# Designing a minibinder against a DUF4142 domain-containing protein

The target, a DUF4142 domain-containing protein from Acetobacteraceae, or possibly one domain of it: MLLPSRRQVLTCSSLVVSLFSLSACLHPGQPPAPPLPDLAKAAPFTAADTSFAAKLNDVELTHIALANLAKTHAARSDIAQLGTTIVKDLTDNHDKLTALATTGTATLAAKPSAKNQKIIDQMQRLHGAAFDRSYARYLASNTKTTSLFIDASNATSTNADLVKVATDLKTKLLGYEAQVK

The starting minibinder, 74 residues long: QELRRRRRAYDEAMEKLIQQLKDVLQQMEQNKGGSSQQQQQQKQRAQQLLQQFNQLLDQEPDLFLDEEQARQRQ

Modelled complex:
């Protein structure tokens, strides 16, 4: 019977120590993150950087829109929960992308491309198992294609900040695809 | 069957472009001490291949949509 060892949470000290460790990780006395070092003035966007960022923008906006649908359209609870995670993660990454584009004096579209909007519109009509199957197929196909695009673009890019944002997107997409199988 | 041929053609074209791009990037790395004219030509070729790759990428959403609509009829 393991309940007595749980009752020996008189080693509540152990739980309290764990809570202190968490509090230490949330250290409020940490200096505010130094402003990115003056933005070691990210190099202005080249035409290639602008094209790279525009494609990343379309991918992220499309994934965010589809993940929002998953929150309410999915039959599988893990897909609905993944939708919440994707919206959060990719909105954060998209904010970084937008900031880089602003610094590089590039304008990014506020909406998905017309072709990707057609995919969003079709999935908006799907619910339950039909949604789950179509969403899983989209994640598999798009993650493969986007990963290849990011690898190729990173190999030709001289903008390290853009490479970082793209690489983070690739890593996230691979993780999401693995969860939906 | 038509959609399967389109998907294969798309996948094959993507693989070919990616291999060509990898080859050019490897040549660029090997020639870092080379002439600036040769380096510029290789850079231009890499940029042209990436542009072709992006144009091919733009076809995938239509292909995906057509495939999904066909599955709904089955």
């Amino acid at each position: 019977m393991l309940l007595p060892s749980r009752r020996q949470v008189l080693t509540c000290s152990s739980l309290v120590v764990s809570l202190f460790s968490l509090s230490a990780c949330l250290h409020p006395g940490q200096p505010p993150a130094p402003p990115l070092p003056d933005l070691a003035k990210a190099a202005p966007f080249t035409a290639a950087d602008t094209s790279f960022a525009a494609k990343l923008n379309d991918v992220e906006l499309t994934h965010i829109a589809l993940a929002n649908l998953a929150k309410t359209h999915a039959a599988r609870s893990d897909i609905a929960q993944l939708g919440t995670t994707i919206v959060k993660d990719l909105t954060d990454n998209h904010d970084k992308l937008t900031a880089l584009a602003t610094t590089g004096t590039a304008t990014l579209a506020a909406k998905p491309s017309a072709k990707n909007q057609k995919i969003i519109d079709q999935m908006q009509r799907l619910h339950g198992a039909a949604f789950d199957r179509s969403y899983a197929r989209y994640l598999a196909s798009n993650t493969k294609t986007t990963s290849l695009f990011i690898d190729a673009s990173n190999a030709t890019s001289t903008n390290a900040d853009l490479v970082k944002v793209a690489t983070d997107l690739k890593t996230k997409l691979l993780g999401y695809e693995a969860q939906v199988k | 069957q038509e959609l399967r041929r389109r998907r294969r053609a798309y996948d094959e074209a993507m693989e070919k472009l990616i291999q060509q791009l990898k080859d050019v990037l490897q040549q660029m790395e090997q020639n870092k001490g080379g002439s600036s004219q040769q380096q510029q030509q290789q850079k231009q070729r890499a940029q042209q291949l990436l542009q072709q790759f992006n144009q091919l990428l733009d076809q995938e959403p239509d292909l995906f949509l057509d495939e999904e609509q066909a599955r709904q009829r089955q």

The site is built from target helices. Binder helices 1 and 2 lie against a largely nonpolar stretch running from target T145 through L148, F149 and A152 to T156, with target K55 alongside. The following binder loop and helix 3 reach a more polar region around target K115, I119, Q122 and R137.

All structures and outcomes here are computed predictions, untested by experiment. Each variant is made from the best design so far and compared with it.

## The loop and the helical face

We begin with P61Q, in the binder's loop, where the proline rests against target K115. When it comes to this change, predicted binding gets worse, so P61 stays. The glutamine still touches K115, reaches target I119 and hydrogen-bonds to target N116. These added contacts do not explain the loss; perhaps proline's rigidity helps to shape the loop.

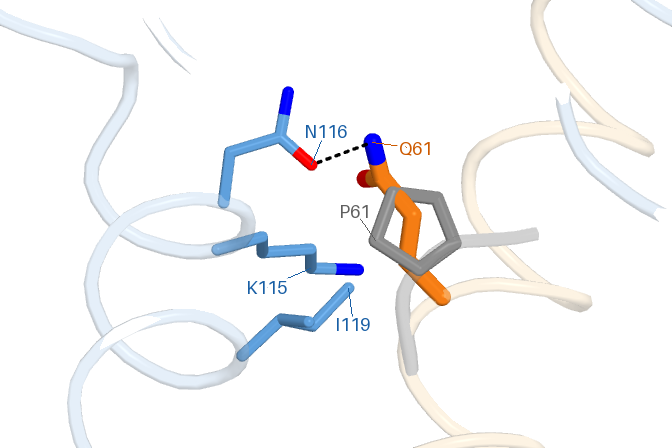
P61Q, with the old side chain in gray, the new one in orange, and target K115, N116 and I119 in blue. These views use one predicted model apiece and draw its polar contacts as dashes; only those that persist from model to model count as bonds in the text.

The next variant combines I18W, L25S and L50N. Binder I18 touches target L148, L25 lies on target A155 and T156, and L50 grazes target A152, S153 and T156. Modelled binding remains about the same, and the changes are not kept. W18 spans target L148 and D151, S25 loses steady contact, and N50 touches target A152 and hydrogen-bonds to T156. Gains and losses may cancel.

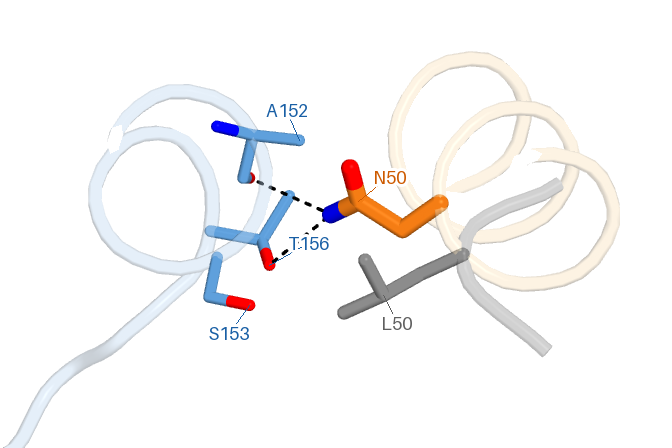
L50N beside target A152, S153 and T156.

L63P changes a loop leucine that has no lasting contact with the target. With this change, affinity is expected to increase, and the variant becomes the best design so far. P63 settles against target I119 and the binder shifts: its L21 reaches target L148, and its L25 moves from target A155 to D151 and A152. Hydrogen bonds to target K115 and S141 are lost. Proline plausibly helps by stiffening the loop while offering I119 a nonpolar ring.

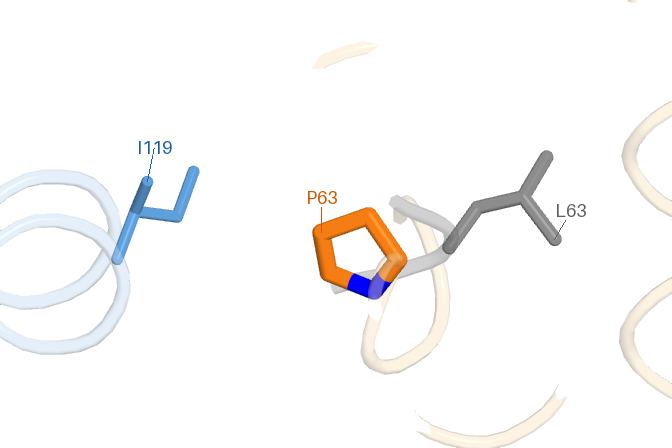
L63P beside target I119.

## Around target F149 and K55

Now take L25Y, M28L and N54I together. Binder L25 sits on target D151 and A152, M28 on target A155, and N54 on target K55 and F149. Introducing these changes sharply lowers predicted affinity, and they are dropped. The binder can no longer be placed reliably, so there are no new contacts to read. Tyrosine may be too bulky at position 25, but no single change can be blamed.

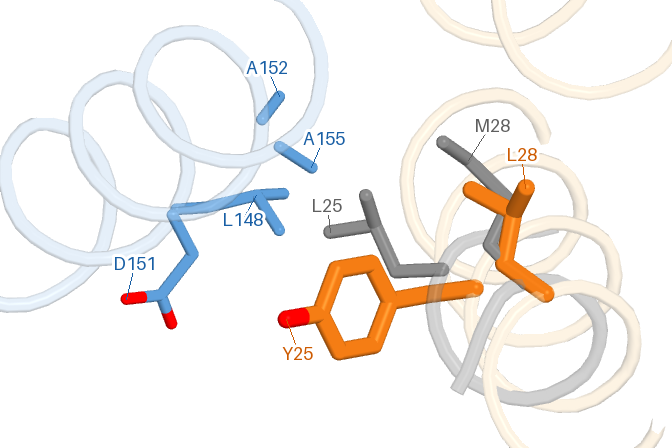
L25Y and M28L, laid onto the earlier design's pose, with target L148, D151, A152 and A155.

L50E replaces a helix 2 leucine that now nestles against target F149, A152 and S153. Predicted binding gets far worse, so L50 stays. The glutamate touches only target S153, to which it hydrogen-bonds, and binder L21 loses target A152. Burying a charge beside nonpolar groups probably costs more than the hydrogen bond repays. That would fit the earlier tolerance of uncharged asparagine here, albeit alongside other changes.

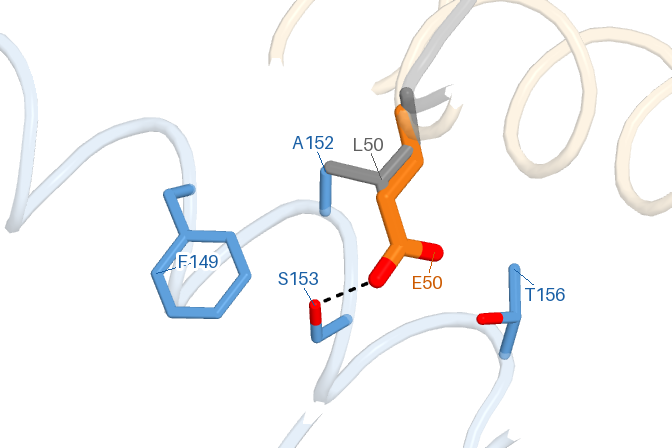
L50E among target F149, A152, S153 and T156.

M28T, N54W and L57K alter the binder's contacts with target A155, with target K55 and F149, and with target T145, respectively. Relative to the best design so far, computed binding deteriorates greatly, and the variant is set aside. W54 keeps the same partners, but T28 loses contact and K57 only brushes target K115. Binder F53 loses target L148, and the salt bridge from binder D58 to target K55 breaks. A new lysine near K55 and a bulky tryptophan could each disturb this patch.

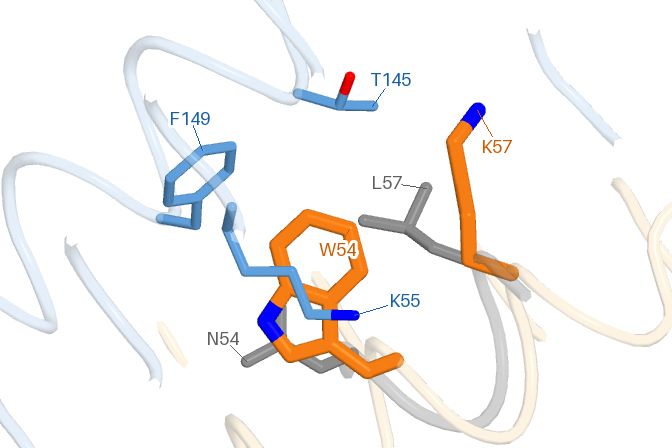
N54W and L57K near target K55, T145 and F149.

Consider Q19P, Q47K and N54T. Binder Q19, in helix 1, makes no steady target contact; in helix 2, Q47 touches target T156 and N54 touches target K55 and F149. Affinity is predicted to increase, and all three changes are carried forward. P19 stays off the target, K47 keeps T156, T54 only skims F149, and binder K22 now reaches target L148. A smaller residue at 54, or a proline-induced bend in helix 1, might seat the helices better, but the contributions cannot be separated.

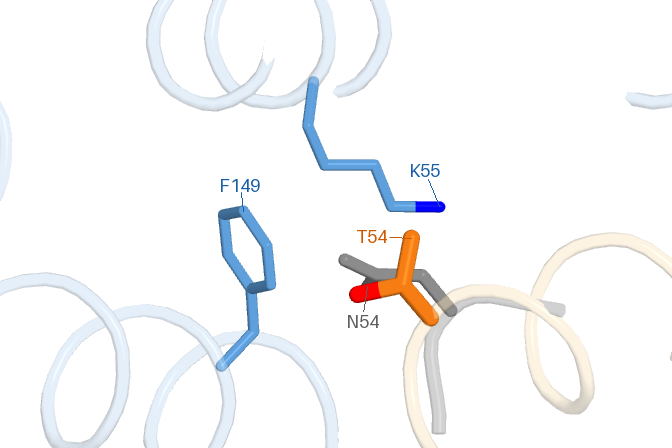
N54T beside target K55 and F149.

## The flanks and helix 1

K43L, E60R and R71I are spread along the binder. K43 in helix 2 touches target T156, E60 in the loop grazes target K115, and R71 in helix 3 now has no regular partner. Introducing them keeps predicted affinity about level, and they are not retained. L43 still meets T156, R60 hydrogen-bonds with target K115 and N116, and I71 finds target L126. Extra contacts in these regions seem to be worth little.

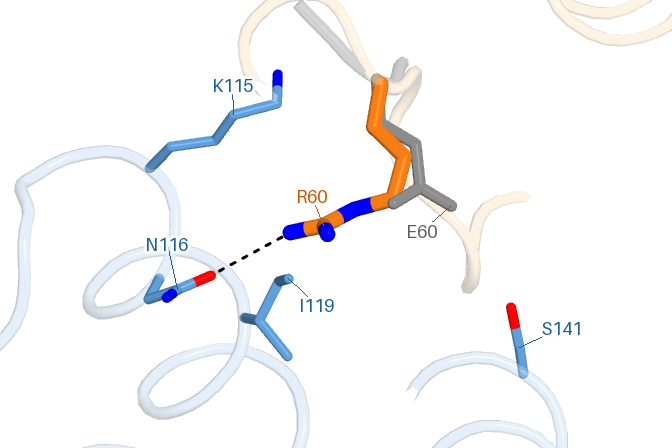
E60R near target K115, N116, I119 and S141.

L25A shortens the helix 1 leucine that covers target D151 and A152. Modelled binding gets much worse, so L25 stays. Alanine makes no steady contact, binder K47 loses target T156, and binder E67 loses its salt bridge to target R137. Leucine's reach probably anchors this end of the helices. L25S was tolerated earlier, but that was before the binder shifted, and W18 and N50 may have compensated.

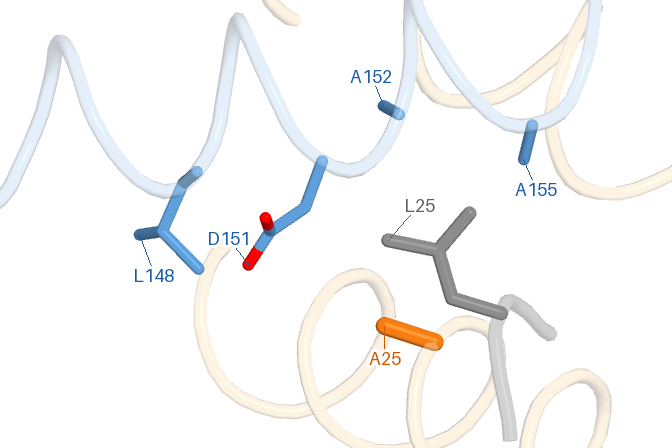
L25A facing target L148, D151, A152 and A155.

F64H changes a loop phenylalanine that by now only brushes target S134 and R137. Predicted binding persists essentially unchanged, and F64 is kept. The histidine lies against R137, while binder D62 loses its hydrogen bond to target Q122. This lightly engaged position appears to accept a more polar ring.

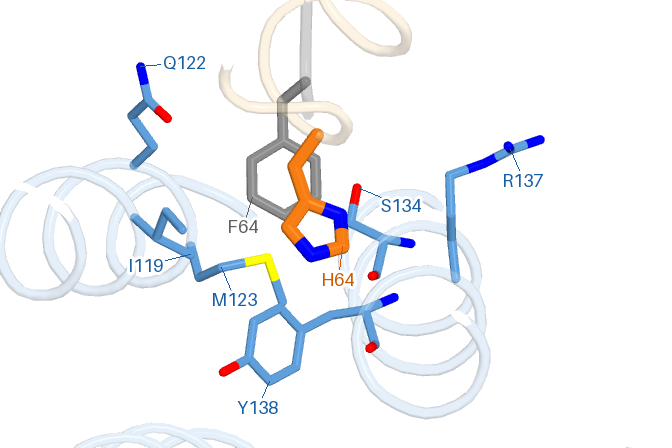
F64H with target I119, Q122, M123, S134, R137 and Y138.

## Along helices 1 and 2

M28Y, F53S and E68S come together. Binder M28 touches target A155, F53 lies across target T145, L148 and F149, and E68 has no steady partner. With these changes, affinity is expected to fall steeply, and none is kept. S53 retains L148 and F149 but loses T145, Y28 hardly reaches A155, and S68 stays unengaged. The binder shifts, bringing its Y10 and M14 onto the target as its I18 and K22 leave target L148. Losing the large ring at 53 is a plausible cause, though it is not tested alone.

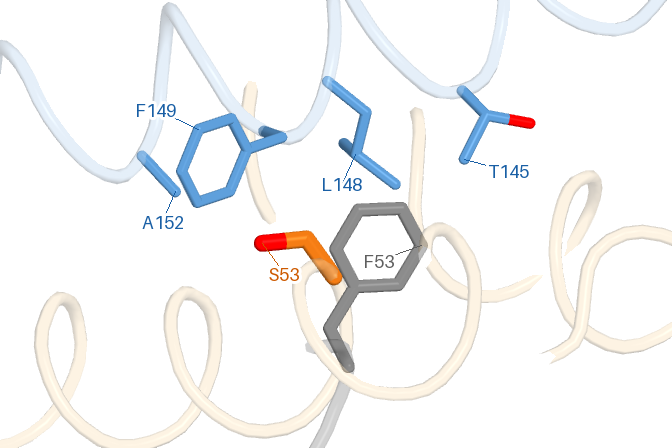
F53S facing target T145, L148, F149 and A152.

R6A removes a charge early in helix 1, where the arginine has no lasting target contact. Introducing it leaves predicted affinity about the same, and R6 stays. The alanine makes no contact either. The salt bridge from binder E67 to target R137 disappears, which suggests that it contributes little.

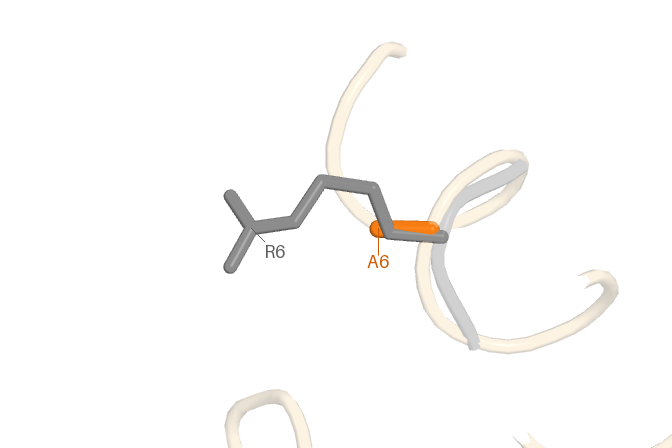
R6A, with no target residue close enough to be drawn.

F53Y adds a hydroxyl to the binder ring that covers target T145, L148 and F149. Computed binding stays roughly where it was, and F53 is retained. Tyrosine still rests on L148 and F149, and hydrogen-bonds to the backbone of T145. The aromatic ring probably does the work in both cases.

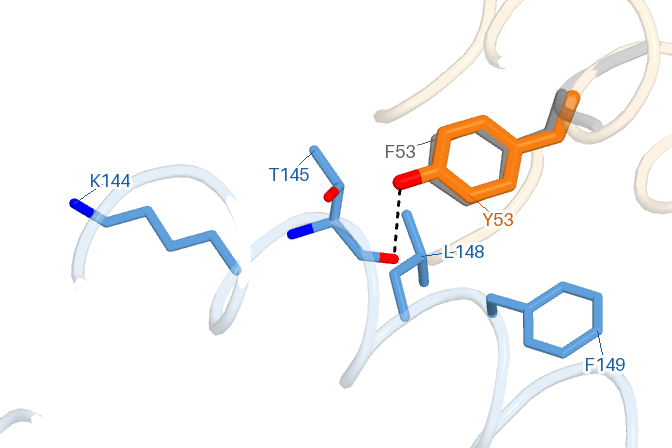
F53Y with target K144, T145, L148 and F149.

L25F, F53V and L57F redistribute the binder's aromatic rings. L25 touches target D151 and A152, F53 covers target T145, L148 and F149, and L57 meets target T145. Predicted binding deteriorates severely, and the variant is dropped. F25 trades target A152 for A155, V53 trades target T145 for A152, and F57 spreads over target K55, V59, T145 and F149. Contacts remain plentiful and do not readily explain the loss; shape may matter more than nonpolar character alone.

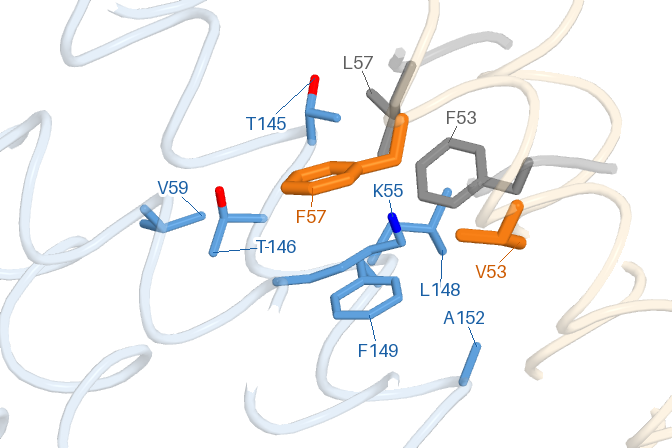
L57F and F53V with target K55, V59, T145, T146, L148, F149 and A152.

L50I, F53M and D58Q all lie in helix 2. Binder L50 touches target F149, A152 and S153, F53 covers target T145, L148 and F149, and D58 pairs with target K55. Affinity is expected to decrease greatly, so the changes are discarded. I50 loses S153, M53 keeps the ring's partners, and Q58 gives up the salt bridge and only grazes target K115. The lost charge pair, isoleucine's different branching and methionine's flexibility could all contribute.

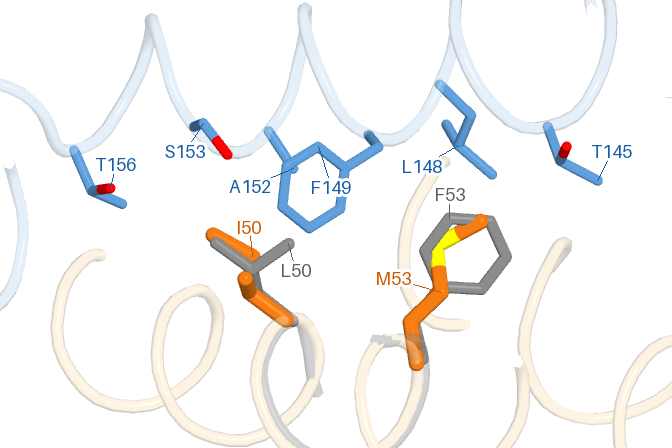
L50I and F53M with target T145, L148, F149, A152, S153 and T156.

I18A trims a helix 1 side chain that leans on target L148. Introducing it roughly preserves modelled affinity, and I18 stays. Alanine scarcely reaches L148, but binder L21, K22 and F53 also cover that leucine, which may make the larger side chain dispensable.

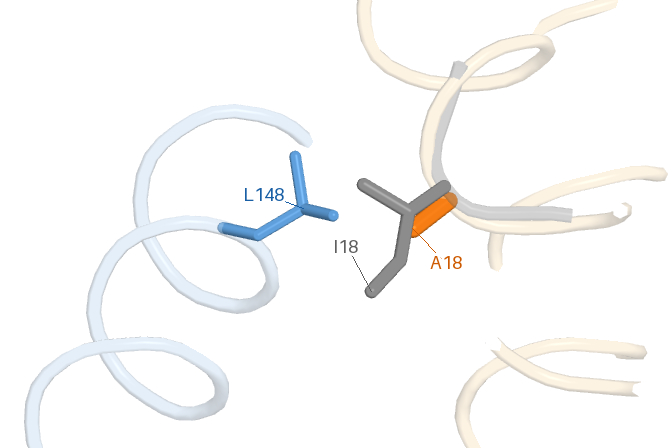
I18A beside target L148.

S36P places a proline early in helix 2, where the serine makes no steady target contact. Predicted binding stays about where it was, and the change is not adopted. The proline also stays off the target, and helix beginnings often tolerate this residue. Binder E67 again loses its salt bridge to target R137 without evident cost.

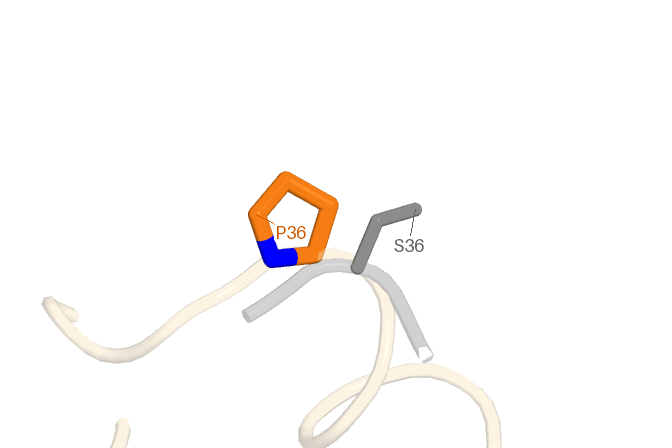
S36P, with no target residue near enough to be shown.

## The interface as a whole

The best design overall carries Q19P, Q47K, N54T and L63P: QELRRRRRAYDEAMEKLIPQLKDVLQQMEQNKGGSSQQQQQQKQRAKQLLQQFTQLLDQEPDPFLDEEQARQRQ

It is predicted to bind far better than the starting design, and its interface is modelled with confidence.

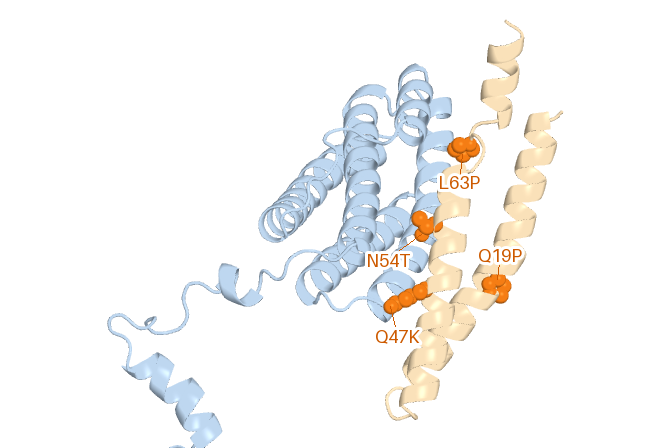
The final complex, with the target in pale blue, the binder in pale orange, and side chains that differ from the start as orange spheres.

The predictions favor closely fitted nonpolar side chains over the target helix from T145 to T156. The clearest cases are binder L25, on target D151 and A152, and binder L50, on target F149, A152 and S153. Binder position 53 appears to want phenylalanine or tyrosine over target L148 and F149. Binder M28, L57 and the D58 salt bridge to target K55 also seem worth keeping, although these, like the ring at 53, were only removed alongside other changes.

In the binder's loop, the predictions favor prolines at 61 and 63, against target K115 and I119. Binder P19, K47 and T54 are favored as a group. Positions 6, 18, 36 and 64 tolerate the substitutions tried, as do 43, 60 and 71 together, and the salt bridge to target R137 looks optional.

The predictions argue against a negative charge at binder position 50, against trimming L25 on its own, and against combinations that put an aromatic ring at 25 or a large nonpolar residue at 54. They reward fit on the helical face more consistently than they reward added contacts.